Researcher: A leucine sits just beyond a glutamate-rich helix, a greasy spot beside a very acidic surface. It belongs to our target, a RelE/ParE family toxin of a type II toxin-antitoxin system from Selenomonadaceae.

The target sequence is: MNYSVKLADTAKQDLREIAIRIAQKAKDIEVAKKFVLELREECKELASLPDRGAFPKDRILRSSGYRYIVYKEYIIFYLIDNERHIVNIMSIFNAKKDYFRVMRKYI

The starting nanobody is: QVQLQESGGGLVQPGGSLRLSCAASGSTVILSARGWYRQAPGKQRELVAAISRLGSTYYADSVKGRFTISRDNAKNTVYLQMNSLKPEDTAVYYCTASSWDDGQRYWGQGTQVTVSS

Predicted starting complex, target first:
Amino acid sequence: MNYSVKLADTAKQDLREIAIRIAQKAKDIEVAKKFVLELREECKELASLPDRGAFPKDRILRSSGYRYIVYKEYIIFYLIDNERHIVNIMSIFNAKKDYFRVMRKYI
Amino acid sequence: QVQLQESGGGLVQPGGSLRLSCAASGSTVILSARGWYRQAPGKQRELVAAISRLGSTYYADSVKGRFTISRDNAKNTVYLQMNSLKPEDTAVYYCTASSWDDGQRYWGQGTQVTVSS
Repeated sequence: MNYSVKLADTAKQDLREIAIRIAQKAKDIEVAKKFVLELREECKELASLPDRGAFPKDRILRSSGYRYIVYKEYIIFYLIDNERHIVNIMSIFNAKKDYFRVMRKYI
Repeated sequence: QVQLQESGGGLVQPGGSLRLSCAASGSTVILSARGWYRQAPGKQRELVAAISRLGSTYYADSVKGRFTISRDNAKNTVYLQMNSLKPEDTAVYYCTASSWDDGQRYWGQGTQVTVSS
């Protein structure tokens, strides 16, 4: 049975910021649109394989139940609600960013 | 609907290799996530490897570095290259695929892999 995948407001904002940055750097909005669609597709695939994400090394994030997947230079953090069959996409960060410090405000 | 057919299982000695294949046939449904689960006697089915349509891979810790998943979208086939096989890899291996078009998850019938000296 597939889970439903939902983007939290924070993850939606992360996608908007990523799109803006890519569009500005590439000077081409279509490049940004394509990349955002790829990120959304990676999130959507968690509907059928919610357990494929890794556990973060940070003990607080791990004990809170966070998992993540990686697509290119981005890390997608999510939580699984097994009772409701929901995958909640919580944040999307560039892999070189100190996302552990940023993620702690969502715990 | 979609039918999945595994092949490539068998008996092999420890340290040996096998390559599993999972061909999908049926309607023109676009498949997304593909994966391999295994189930040993008396144990629960576990996810071994997975690959997204865009090529992102996952491996269980117990097989990381020894197993490689790949996909050939033109042939609608997923492969699991299993190297350095150990007796604990003995299980029935099931392929699985998801479809966005119908929201369904499909399973193969399974192929036996036995690693024994």

Modeller: That is target Leu49, and the helix carries Glu38, Glu41, Glu42 and Glu45. Numbering runs sequentially along each chain, without an antibody scheme. All structures and binding effects here are computed, not measured.

Researcher: The opening round puts asparagine in place of Leu54, aspartate in place of Ser98 and serine in place of Trp100. Leu54, in CDR2, packs against target Glu38, Glu41 and Tyr71. In CDR3, Ser98 hydrogen-bonds to target Ser48, and Trp100 rests on target Glu41 and Lys44. Would this variant be preferred over the start?

Modeller: No, the start is predicted to bind better. The variant has no reliable pose. Losing two hydrophobic side chains and adding negative charge near an acidic helix could each contribute.

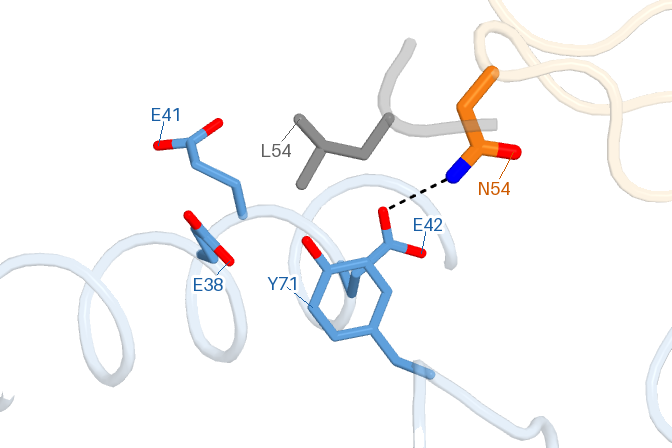
Asparagine in place of binder Leu54 near target Glu38, Glu41, Glu42 and Tyr71, with the old side chain gray, the new orange and target residues blue. Here and below, any dashes link polar atoms that lie close in one sampled model; the text goes by what most predictions agree on, which may be fewer bonds.

Researcher: Next come histidine in place of Arg53, tyrosine in place of Leu54 and glutamine in place of Tyr58. Arg53 makes a salt bridge with target Glu41 and a backbone hydrogen bond to Glu45, while Tyr58 lies against target Arg52. Does this reduce affinity?

Modeller: Yes, predicted affinity falls steeply, and no convincing pose emerges. Histidine is shorter than arginine and mostly neutral, so it probably cannot keep the salt bridge, though the other mutations may matter too.

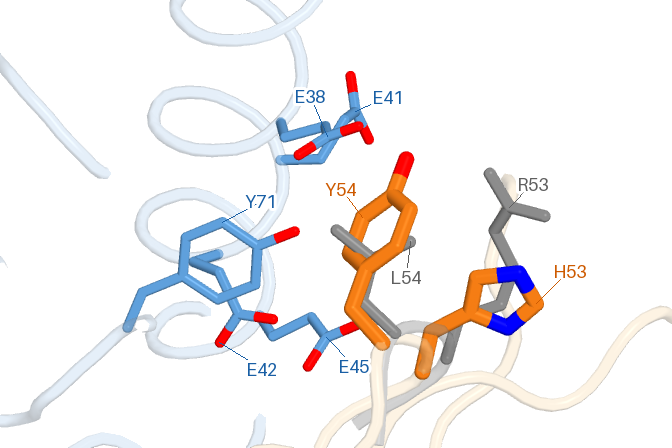
Tyrosine in place of binder Leu54 and histidine in place of Arg53, near target Glu38, Glu41, Glu45 and Tyr71.

Researcher: What about glycine in place of Ser32, proline in place of Ala33 and leucine in place of Trp100? In CDR1, Ser32 grazes target Glu45 and Ala33 packs against target Leu49. Is the binder stickier?

Modeller: Yes, it is predicted to be much stickier, and becomes the best design so far. Gly32 still grazes target Glu45, Pro33 packs against that glutamate, and Leu100 keeps only target Glu41. Binder Arg105 stops packing on target Leu49. Proline may stiffen CDR1 in a useful shape, but no single mutation can take the credit.

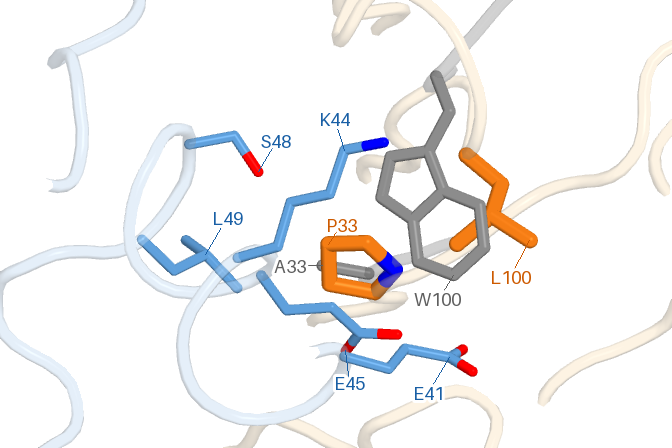
Leucine in place of binder Trp100 and proline in place of Ala33, near target Glu41, Lys44, Glu45 and Leu49.

Researcher: On that design, take leucine in place of Ser99, a CDR3 residue with no consistent target contact. Would it be preferred?

Modeller: Yes, it is predicted to bind better, so it is carried forward. Leu99 makes no lasting contact either, but binder Asp101 gains a backbone hydrogen bond to target Lys44. The benefit may come indirectly, through loop shape.

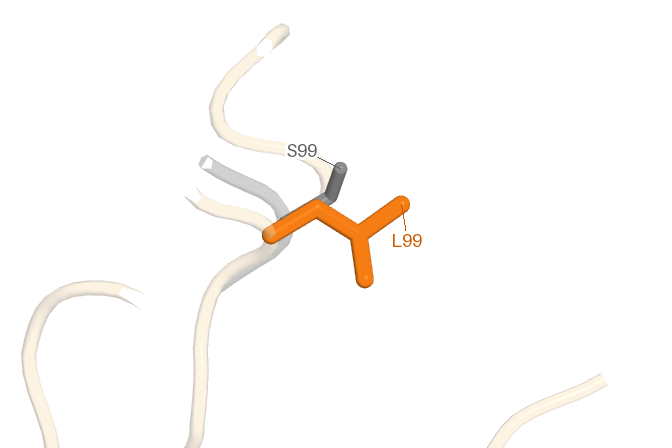
Leucine in place of binder Ser99, with no target residue close enough to draw.

Researcher: Now glycine in place of Arg34, methionine in place of Ser52 and phenylalanine in place of Tyr58. Arg34 brushes target Leu49, Ser52 hydrogen-bonds to target Glu42, and Tyr58 covers target Arg52 and Gly53. Does affinity drop?

Modeller: Yes, the predicted drop is large, with no dependable pose. Methionine is bulkier than serine and has no hydroxyl to offer the glutamate, which is one plausible cause.

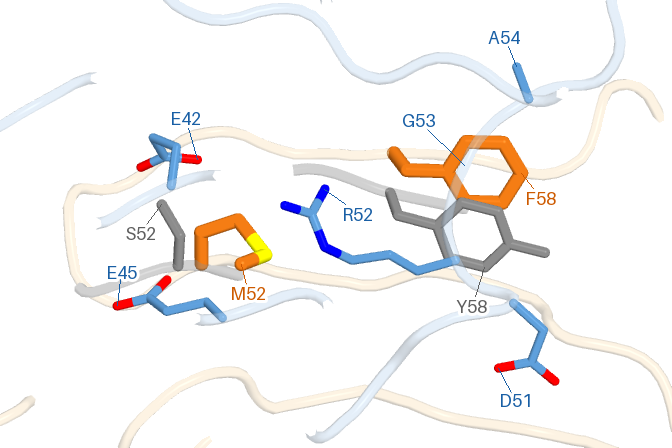
Phenylalanine in place of binder Tyr58 and methionine in place of Ser52, near target Glu42, Glu45, Arg52 and Gly53.

Researcher: Suppose we have phenylalanine in place of both Leu54 and Tyr58, which meet the target's Glu38, Glu41 and Tyr71 patch and its Arg52 loop, respectively. Any stickier?

Modeller: No, it is modelled as far less sticky, and its placement is uncertain. The ring may fit poorly where leucine sat, or the tyrosine hydroxyl may be missed.

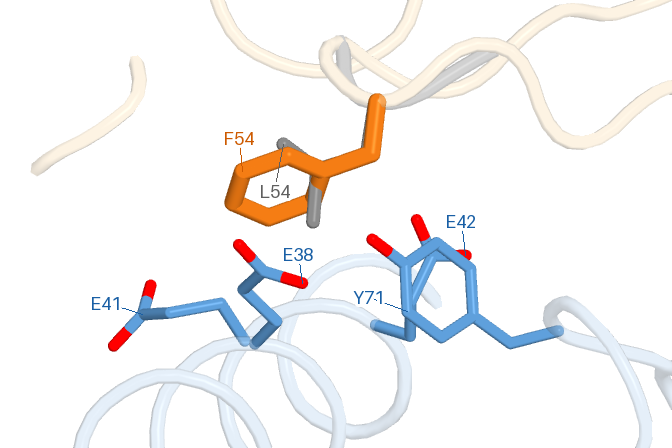
Phenylalanine in place of binder Leu54, near target Glu38, Glu41, Glu42 and Tyr71.

Researcher: Consider lysine in place of Arg34, at the edge of target Leu49, and glutamate in place of Asp102, whose backbone hydrogen-bonds to target Asn2. Would that be preferred?

Modeller: No, the best design so far is predicted to bind far better. The variant has no trustworthy pose. Both mutations preserve charge, and the old contacts do not explain the loss.

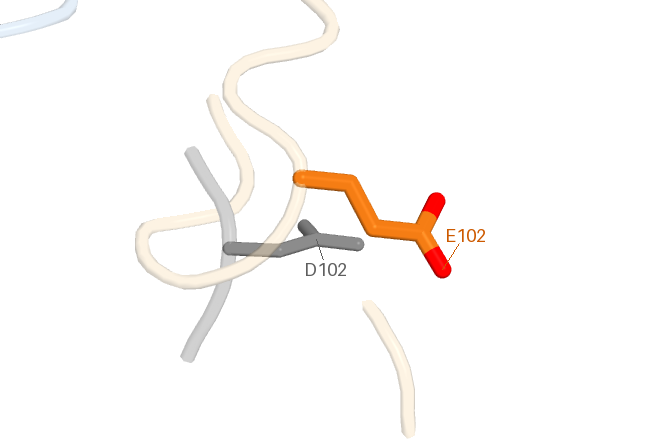
Glutamate in place of binder Asp102, with no target residue near enough to show.

Researcher: This round has alanine in place of Pro33, which now packs on target Glu45 and Leu49, and arginine in place of Leu100, which leans on target Glu41. Does it reduce affinity?

Modeller: Yes, computed affinity decreases. Arg100 forms a salt bridge with target Glu41, while Ala33 keeps target Glu45 but loses Leu49. The lost packing may outweigh the charge pair, which is probably worth little if exposed to water.

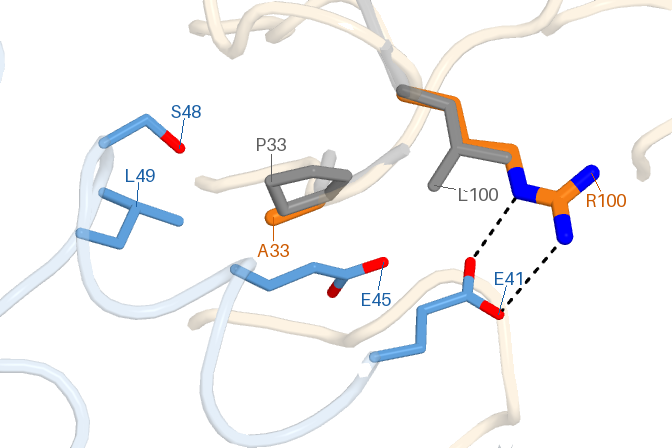
Alanine in place of binder Pro33 and arginine in place of Leu100, near target Glu41, Glu45, Ser48 and Leu49.

Researcher: Then arginine in place of Leu54, beside target Glu38, Glu41 and Tyr71, with tryptophan in place of Tyr58, over target Arg52 and Gly53. Is that stickier?

Modeller: No, the prediction is much less sticky. Arg54 keeps the packing and adds salt bridges to target Glu38 and Glu41. Trp58 keeps its packing too, and hydrogen-bonds to the backbone of target Arg52, while binder Ser56 loses its bond to that residue. The added contacts do not account for the result. Crowding, or the cost of stripping water from charges, might.

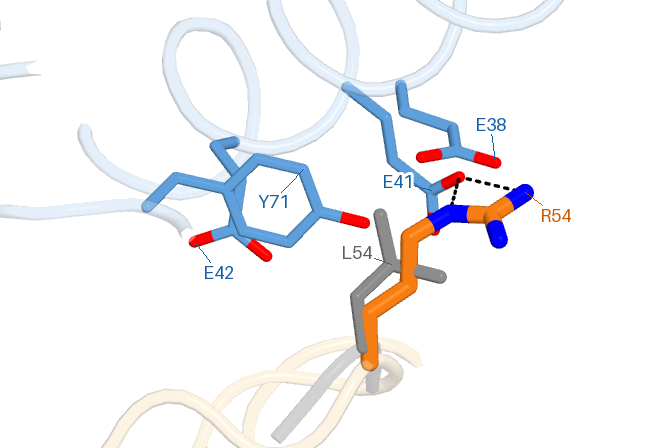
Arginine in place of binder Leu54, near target Glu38, Glu41, Glu42 and Tyr71.

Researcher: And arginine in place of Leu54 with asparagine in place of Ser52, the partner of target Glu42? Would that be preferred?

Modeller: No, the best design so far has a wide predicted lead. The variant finds no settled pose. Both side chains grow, so CDR2 may no longer fit against the helix.

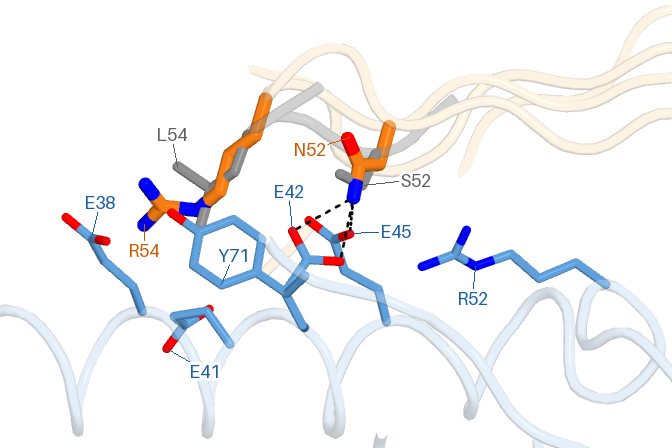
Arginine in place of binder Leu54 and asparagine in place of Ser52, near target Glu38, Glu41, Glu42 and Tyr71.

Researcher: Take threonine in place of Ser56, tyrosine in place of Asp101 and glutamate in place of Arg105. Ser56 hydrogen-bonds to target Glu42 and Arg52, the Asp101 backbone to target Lys44, and Arg105 to the backbone of target Ser48. Does affinity suffer?

Modeller: Yes, it is expected to fall sharply. Thr56 keeps only target Glu42, Tyr101 has no stable contact, and Glu105 just skims target Asn2 and Leu49. Binder Gly103 gains a backbone bond to target Ser48, but binder Tyr58 loses target Gly53 and binder Asp102 loses target Asn2. Glutamate cannot donate a hydrogen bond as arginine does, which may be part of the cost.

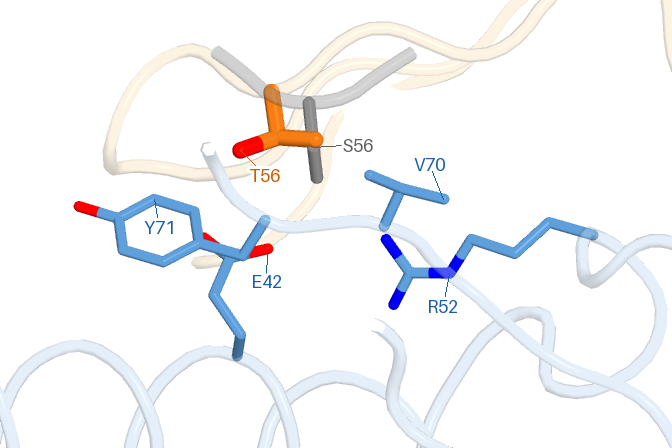
Threonine in place of binder Ser56, near target Glu42, Arg52, Val70 and Tyr71.

Researcher: Now arginine in place of Ser52, and glutamate in place of both Asp101 and Asp102. The old residues bond to target Glu42, Lys44 and Asn2, respectively. Stickier?

Modeller: No, far less sticky in the prediction, without a credible pose. Arginine complements the helix in charge but may be too large for serine's space. The longer acidic side chains could also disturb CDR3.

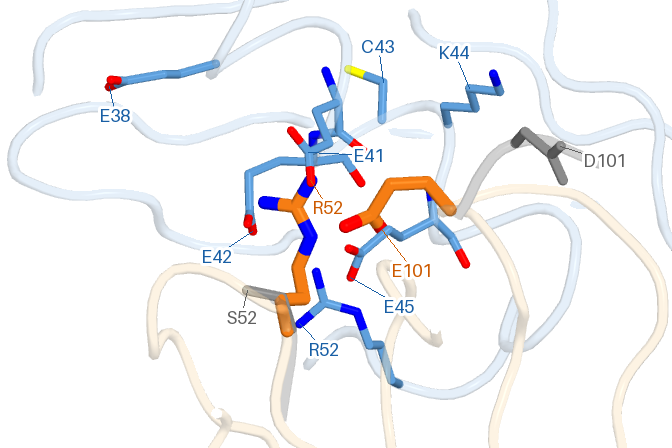
Arginine in place of binder Ser52 and glutamate in place of Asp101, laid onto the earlier design's pose near target Glu41, Glu42, Lys44 and Glu45.

Researcher: What of methionine in place of Arg34, which brushes target Leu49, and threonine in place of Asp102, backbone-bonded to target Asn2? Would this be preferred?

Modeller: Yes, it is predicted to bind better, and becomes the best design so far. Met34 has no regular target contact, and Thr102 keeps the backbone bond. The contacts leave the gain unexplained, although shedding an acidic group might suit this acidic site.

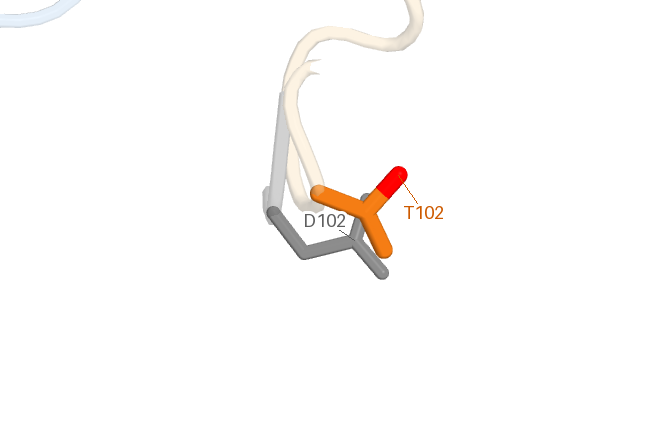
Threonine in place of binder Asp102, with no target residue within drawing range.

Researcher: From there, glycine in place of Pro33, isoleucine in place of Leu54 and aspartate in place of Gly103. Pro33 covers target Glu45 and Leu49, Leu54 meets target Glu38, Glu41 and Tyr71, and Gly103 lightly touches target Asn2 and Ser48. Does affinity decrease?

Modeller: Yes, predicted affinity is far lower. The binder shifts to a different pose, with Ile54 against target Leu79, Asn88 and Met90, Gly33 grazing the target around Ile60 to Tyr66, and Asp103 grazing target Lys105. A floppier CDR1 and a reshaped side chain at position 54 may undermine the original fit.

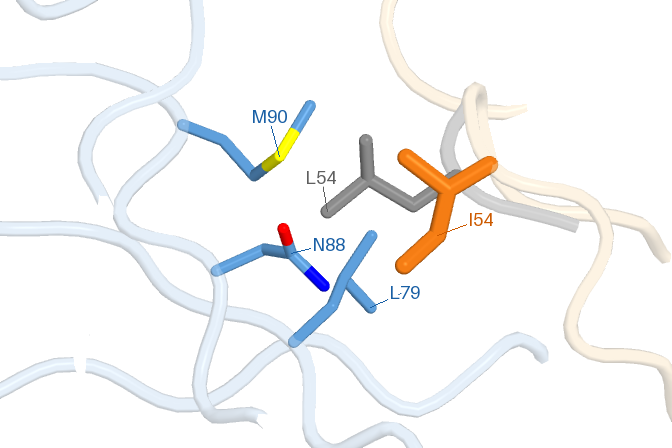
Isoleucine in place of binder Leu54, with the old binder laid onto the new pose near target Leu79, Asn88 and Met90.

Researcher: Next, proline in place of Ser52, lysine in place of Arg53 and phenylalanine in place of Tyr58. The old residues engage target Glu42, then Glu41 and Glu45, then Arg52 and Gly53. Is it stickier?

Modeller: No, it is computed to be much less sticky, with no firm pose. Proline removes the hydrogen-bonding hydroxyl and may bend CDR2, though the three effects cannot be separated.

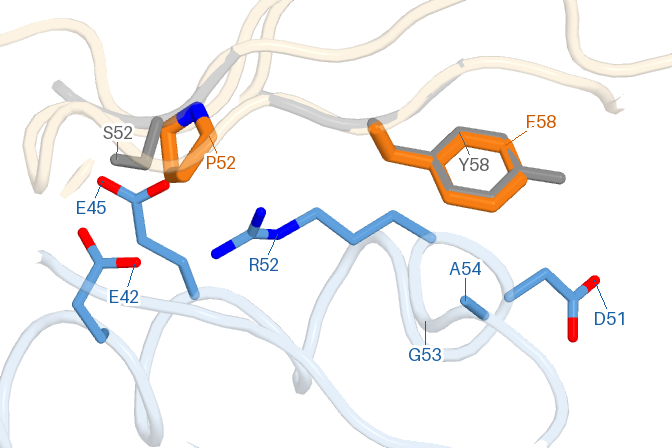
Phenylalanine in place of binder Tyr58 and proline in place of Ser52, laid onto the earlier design's pose near target Glu42, Glu45, Arg52 and Gly53.

Researcher: And asparagine alone in place of Pro33, which sits against target Glu45 and Leu49? Would that be preferred?

Modeller: No, neither is predicted to bind better, so proline stays. Asn33 hydrogen-bonds to target Glu45 and Ser48 and still packs on Leu49. Binder Leu47 gains packing on target Leu49, binder Leu100 on target Glu45, and binder Arg105 gains a bond to target Ser48. These contacts may simply offset the loss of proline's rigidity.

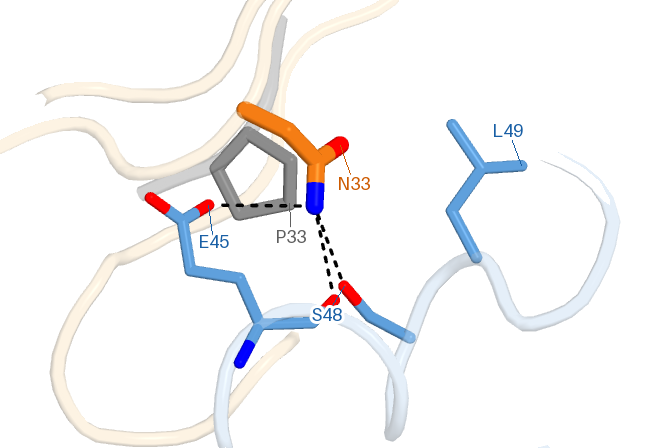
Asparagine in place of binder Pro33, near target Glu45, Ser48 and Leu49.

Researcher: Which design is best overall?

Modeller: The one carrying Gly32, Pro33, Met34, Leu99, Leu100 and Thr102. It has a confidently modelled interface and is predicted to bind far better than the start.

Its sequence is: QVQLQESGGGLVQPGGSLRLSCAASGSTVILGPMGWYRQAPGKQRELVAAISRLGSTYYADSVKGRFTISRDNAKNTVYLQMNSLKPEDTAVYYCTASLLDTGQRYWGQGTQVTVSS

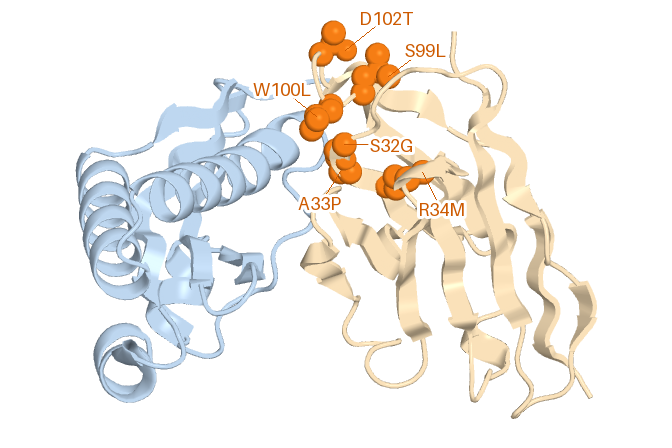
The final complex, with the target pale blue, the binder pale orange and side chains that differ from the start as orange spheres.

Researcher: So what does this target want from a binder?

Modeller: The predictions favor keeping CDR2 intact. That means small hydroxyl side chains at binder positions 52 and 56 for target Glu42, arginine at 53 for target Glu41, leucine at 54 against target Glu38, Glu41 and Tyr71, and tyrosine at 58 over target Arg52 and Gly53. Every variant altering these fared worse, though always with several mutations together.

They also favor covering target Leu49 with binder Tyr37 and a proline or asparagine at 33. In CDR3, they favor Ser98 and Arg105 bonding to target Ser48, leucine at 100 against target Glu41, and a backbone bond from 102 to target Asn2. Leucine at 99 appears to help indirectly. They argue against enlarging CDR2 side chains, adding acidic residues to CDR3, or trading leucine for arginine merely to pair with a glutamate.